# A minibinder against a SnoaL-like protein from Cyclobacteriaceae

Target, the SnoaL-like protein: MLKTQLSTILFVLLLSFTAKGQIESNIINAAHAYARAQINSDVEAILNFTHPGLIEQAGGREEMKKTWQKIYDNQQSKGIRLQEFRVKEPIQHTRSSGEIHALVPVVTTSKVPGGQLITETNLIAVSEEGNDRWYFLETTSIDERNVTKVLEKWDGSLILPFKKAPVFKEDKK

Starting binder, 79 residues: MRLKLLELFLFEADLRALRELDDDDDDDYDYQVYVEDEDGNFYQFWFYDGEVYVLSDDGFTRYRYNKPLEEVIEEIVEQ

Backbone model:
Amino acid sequence: MLKTQLSTILFVLLLSFTAKGQIESNIINAAHAYARAQINSDVEAILNFTHPGLIEQAGGREEMKKTWQKIYDNQQSKGIRLQEFRVKEPIQHTRSSGEIHALVPVVTTSKVPGGQLITETNLIAVSEEGNDRWYFLETTSIDERNVTKVLEKWDGSLILPFKKAPVFKEDKK
Amino acid sequence: MRLKLLELFLFEADLRALRELDDDDDDDYDYQVYVEDEDGNFYQFWFYDGEVYVLSDDGFTRYRYNKPLEEVIEEIVEQ
């Protein structure tokens, strides 16, 4: 009796620990795939990771594709290139109305005229519970006043961090 | 003068809504936008704690501002 109860409690604790780790691993793996798409300027992959609500607001997939292509062409013409898109921990996540929401800290480094631009920001990762499909939103222009325009099920249990100013790192000559 | 605000997550309509909030409340609003002018020039703006950082053809520049964000964007683009 007591021995069986102790074994059951230990087994439940181990299962709970591994289940939590799996969700965080899935978010991190999706974030790395998104980061690779960004580094490679892979517009189709970026669109596949883009939340459907943002695509609709942009006027559809083809309009958002054109916008990304314009941005990349302009950056290339100026010698601007994303060099690093680093996914950081800790990942915060919650459940809301059948969705999983996560905050994924990221640091980006870009080559720009005269040096490097380093930014610290966050992604919102979104998935339907029981689904392996992840969408991302960049929070550079998202706060508590507008997040529900895209994520209507956002319940405020995750606190959007304050934005940080970009850091310019001049080239040494 | 007509500016295209290219915000991959928020379009011009969403930027207008954010501006209206600033007019009603304090000016703690921080965000990033991409802006295309009528000539096809691209600008990247970061607004942070009363400052604006701009990445353009001329490089990375910082300004202070004390007016609505759309007016700041227009002034920088038109210079």

The site on the target included a helical face running from L54 to K78, a hydrophobic patch around I80, V112 and L117, and two stretches spanning E138 to V150 and K163 to F168. All structures and binding effects described here were computed, and none was measured.

Each round applied changes to the binder that was best at the time, called the parent. The starting binder could not be placed reliably on the target.

## The N-terminal loop and second strand

Round 1 tried F9H and W46M, and computed binding stayed about level. These changes made a loop side chain more polar and removed a large ring from the second strand. The binder still lacked a credible pose, so no contacts could be compared.

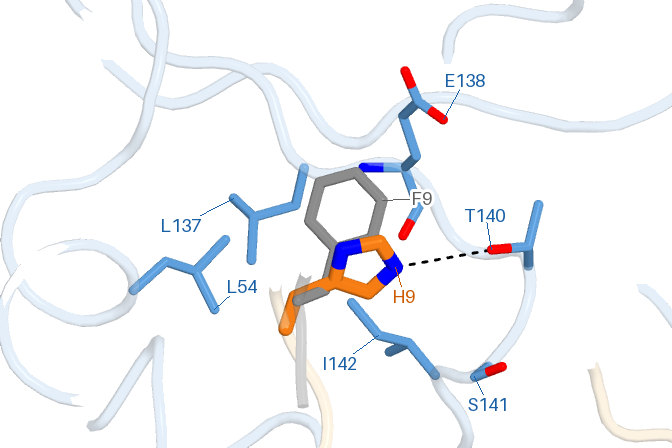
F9H is shown near target L54, E138 and I142, with the old side chain gray, the new one orange and target residues blue. Only one of the repeated predictions is pictured each time, with dashes for its possible hydrogen bonds; the description keeps to bonds found in a majority of the models.

Round 2 combined L10G with F42I for a predicted gain, and this design became the parent. A defined pose appeared, in which binder I42 lay against target K70, I71 and N74 and made a backbone hydrogen bond to K78. Binder G10 only grazed target L54 and Q57. The compact isoleucine may have fitted the helix better, or glycine may have freed the loop, but their effects could not be separated.

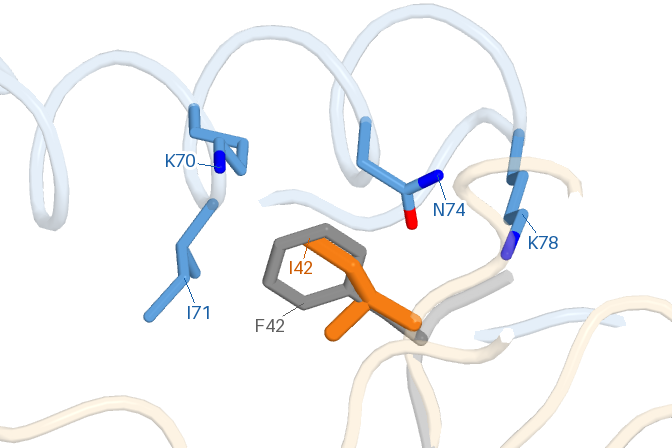
F42I is shown with target K70, I71, N74 and K78.

## The loops and the K163 to F168 stretch

In round 3, G10A and F60L made little difference to computed binding, and the parent stayed. Alanine, like glycine, hardly reached the target. On the fourth strand, leucine kept the phenylalanine's contacts with target L117 and F168 but lost P166, while binder E7 left target A58. A smaller hydrophobic residue seemed tolerable at position 60.

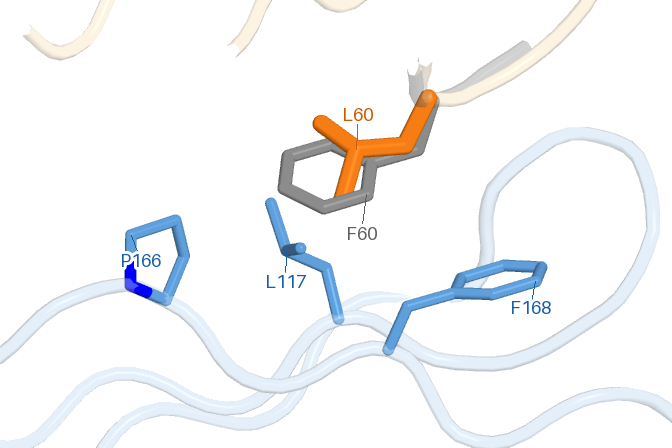
F60L is shown with target L117, P166 and F168.

Round 4 brought L8E and D30N, with no clear predicted effect, and neither was kept. Binder L8 had rested on target T67, W68 and I71, whereas glutamate, poorly suited to that largely nonpolar surface, found no steady partner. Binder F9 picked up target I142 as F11 lost I142 and V150, and N30 met target K163 as aspartate had. The contacts did not explain why these losses cost so little.

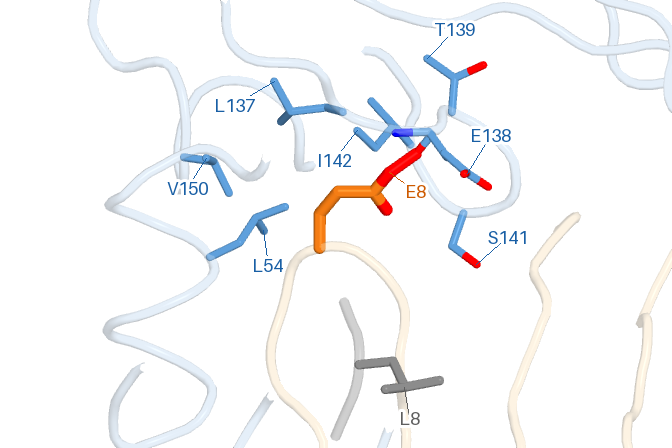
L8E is shown near target L54, E138, I142 and V150, with the old binder laid onto the new pose.

With E7Q alone in round 5, computed binding went up, giving a new parent. Both side chains touched target A58, so the contacts offered no explanation. Removing a charge beside a nonpolar residue, on an already acidic binder, may have helped.

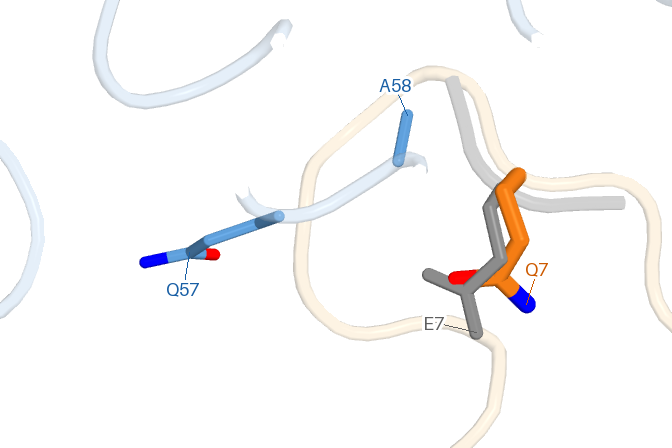
E7Q is shown with target Q57 and A58.

D30E in round 6 left computed binding much as it was and was set aside. The longer acid lay against target K163 just as aspartate did. Together with the earlier asparagine, this suggested that neither length nor charge mattered much here.

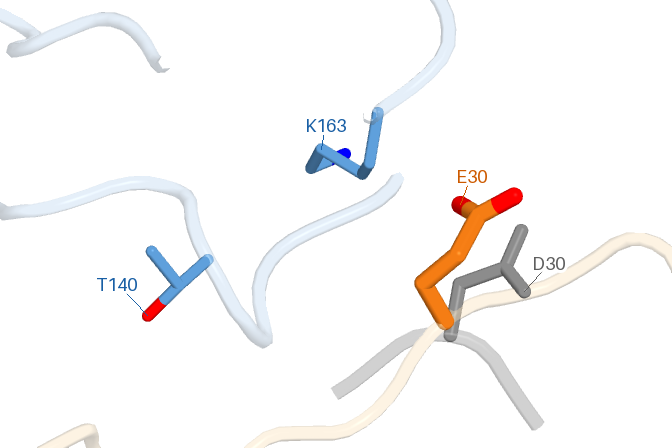
D30E is shown with target T140 and K163.

Round 7 paired L8V with Y48F and produced a predicted gain, so both were carried forward. Valine preserved the leucine's contacts with target T67, W68 and I71. At position 48, losing the hydroxyl removed a hydrogen bond to the backbone of target K163, but the ring extended its packing from K163, K164 and A165 to T140 and P166. Elsewhere, binder Y29 met target R145, and binder Q32 and Y34 formed hydrogen bonds to target E138 and Q75, respectively. The binder may have seated more closely, though neither change could claim the credit alone.

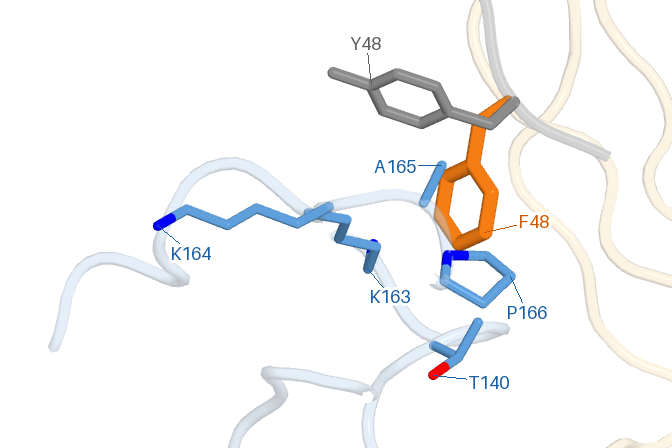
Y48F is shown with target T140 and K163 to P166.

Computed binding held roughly steady with Q7N and D57E in round 8, leaving the parent in place. Binder Q7 had by then only brushed the helices, while asparagine touched target A58 and hydrogen-bonded to the backbone of Q57. Binder E57 stayed against target K78 but lost the aspartate's salt bridge. These effects may have cancelled, or both may have been small.

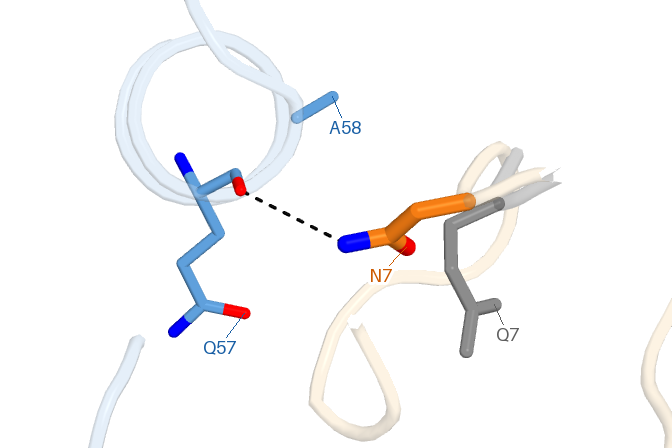
Q7N is shown with target Q57 and A58.

## The K70 helix and the first strand

Round 9 introduced L6W and E36K, and computed binding fell sharply, so both were dropped. In the parent, binder L6 sat on target T67 and I71, and binder E36 formed a salt bridge with target K70. The variant had no reliable pose. Tryptophan may have crowded the helix, and lysine would have placed like charges together.

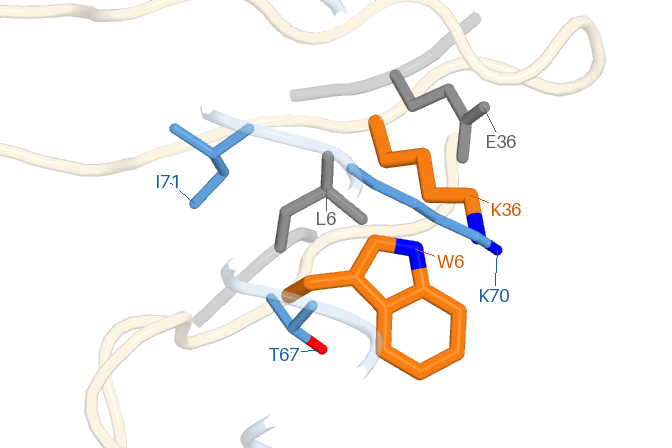
L6W and E36K are shown with target T67, K70 and I71.

Q32T with I42Y gave a large predicted loss in round 10, and the parent remained. Threonine kept the backbone hydrogen bond to target S141 but lost the glutamine's hydrogen bond to E138 and its contact with T140. Tyrosine retained the isoleucine's partners, yet binder V8, Y34 and E36 lost interactions with target T67, Q75 and K70, respectively. Either the shorter reach at 32 or a bulky ring displacing the helix could have been responsible.

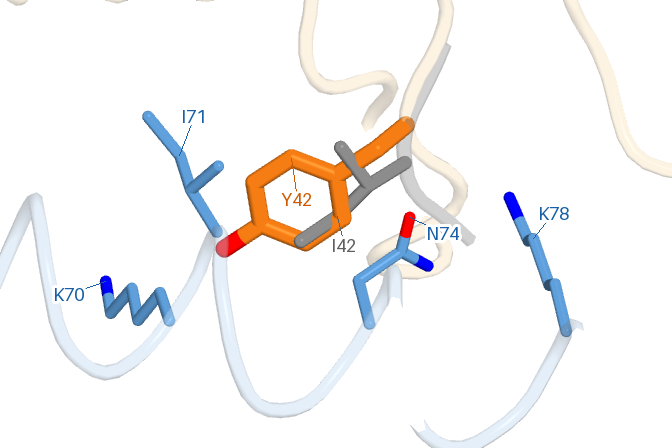
I42Y is shown with target K70, I71, N74 and K78.

After Y34F and E78S in round 11, computed binding rose, and the pair entered the parent. Binder F34 still packed against target I71 without the hydrogen bond to Q75, suggesting that the ring was the useful part. Binder position 78, in the second helix, had no lasting target contact before or after. A salt bridge also appeared between binder D27 and target R145, and the cause of the gain remained uncertain.

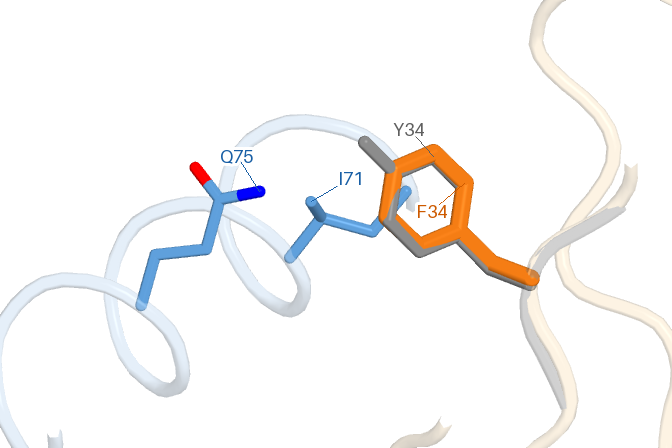
Y34F is shown with target I71 and Q75.

## The hydrophobic patches and their polar edges

Round 12 tested L6D and L55W, which caused a steep predicted loss and were discarded. Binder L6 had covered target T67, K70 and I71, and L55, on the third strand, had touched target I80 and V112. No dependable pose survived. Aspartate probably suited the nonpolar contact poorly, and tryptophan may have been too large for the other patch.

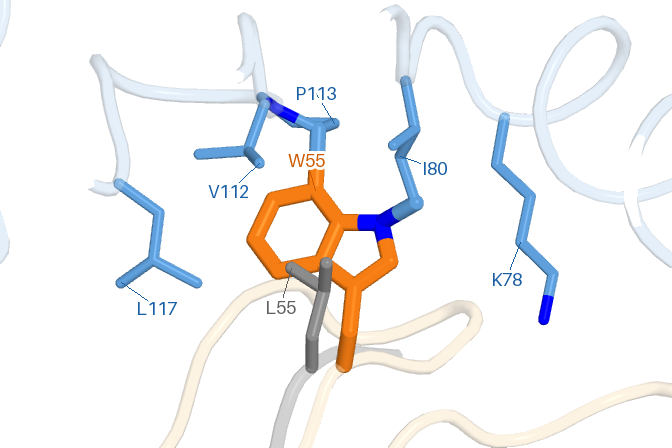
L55W is shown with target I80, V112, P113 and L117.

Computed binding went down with F11L and Q32S in round 13, so the parent was retained. Leucine held target I142, N146 and V150 but no longer reached L54 and K149, as the ring had. Serine kept target T140 and S141 but lost the hydrogen bond to E138. Binder L6 also left target K70, and the salt bridge from binder D27 to target R145 disappeared. Both smaller side chains may have contributed.

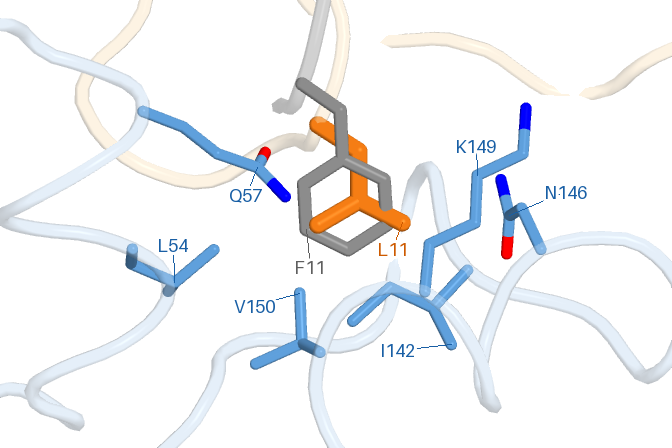
F11L is shown with target L54, I142, N146, K149 and V150.

A large predicted loss followed Q32V and F60I in round 14, and neither was adopted. Valine could not hydrogen-bond to target E138, and isoleucine gave up target P166. Binder L6, D30 and F48 also lost target K70, K163 and T140, respectively. Since F60L had shed the same P166 contact harmlessly, position 32 was the stronger suspect, although isoleucine's branching could also have disturbed the fit.

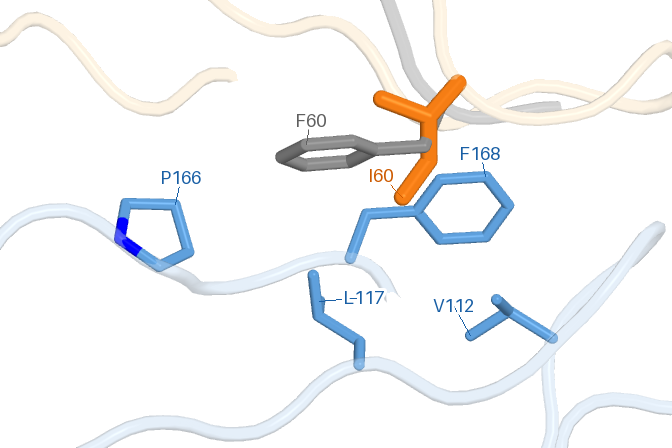
F60I is shown with target V112, L117, P166 and F168.

In round 15, Y31F and F48V lowered computed binding and were not kept. Binder position 31 touched target S141 with either ring, but V48 reached only target K163 to A165, losing T140 and P166. Binder L6 left target K70, and new contacts from binder Q7, F11 and D28 did not compensate. Reduced coverage at 48 seemed the likelier cause.

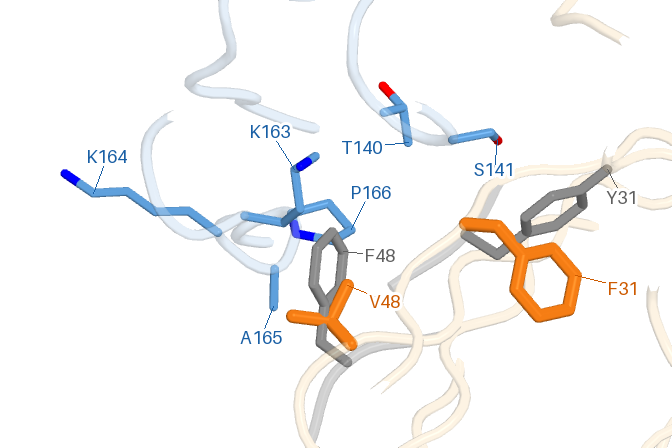
F48V and Y31F are shown with target T140, S141 and K163 to P166.

For E36P and I42S in round 16, the predicted loss was large, and the parent stood. Binder E36 had paired with target K70, while I42 lay on target K70 and N74 with a backbone bond to K78. The variant could not be placed with confidence. Proline removed the charge and may have distorted the strand, while serine offered little packing surface.

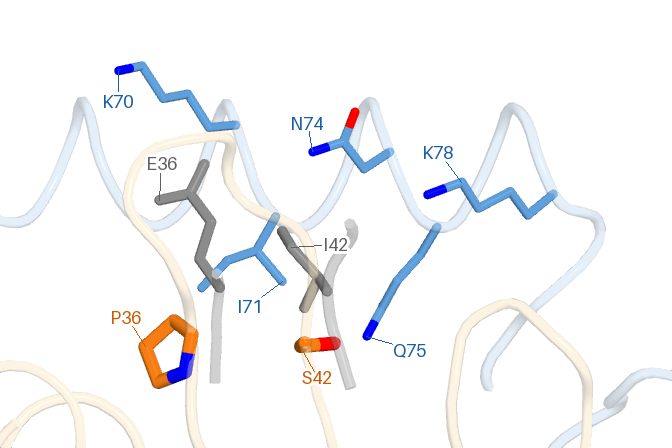
I42S and E36P are shown with target K70, I71, N74 and K78.

## What this target wants from a binder

The best design came from round 11 and carried E7Q, L8V, L10G, Y34F, F42I, Y48F and E78S. Its modelled interface was confident, and its computed binding was far above that of the start.

Its sequence: MRLKLLQVFGFEADLRALRELDDDDDDDYDYQVFVEDEDGNIYQFWFFDGEVYVLSDDGFTRYRYNKPLEEVIEEIVSQ

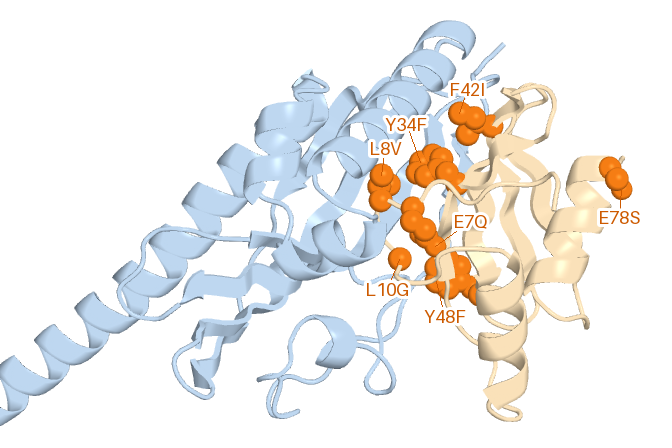
The whole complex is shown with the target pale blue, the binder pale orange and side chains that differ from the start as orange spheres.

The predictions favored moderate-sized hydrophobic side chains along the target's T67 to N74 helix, supplied by binder L6, V8, F34 and I42, with an acid at 36 facing target K70. They favored phenylalanine at 11 against target L54, I142 and V150, and at 48 across target T140 and K163 to P166. Binder L55 covered target I80 and V112, while W46 and F60 met target L117 and P166, with leucine tolerated at 60.

Among polar residues, the predictions favored a neutral amide over glutamate at 7, and glutamine at 32, where every replacement lost the bond to target E138 and came with a predicted loss. Position 30 was permissive, and the hydroxyls at 34 and 48 appeared dispensable.

The predictions argued against tryptophan or aspartate at 6, lysine or proline at 36, tyrosine or serine at 42, tryptophan at 55, and smaller side chains at 11, 32 and 48. Each was tried alongside another change, so these cautions remained inferences about the individual positions.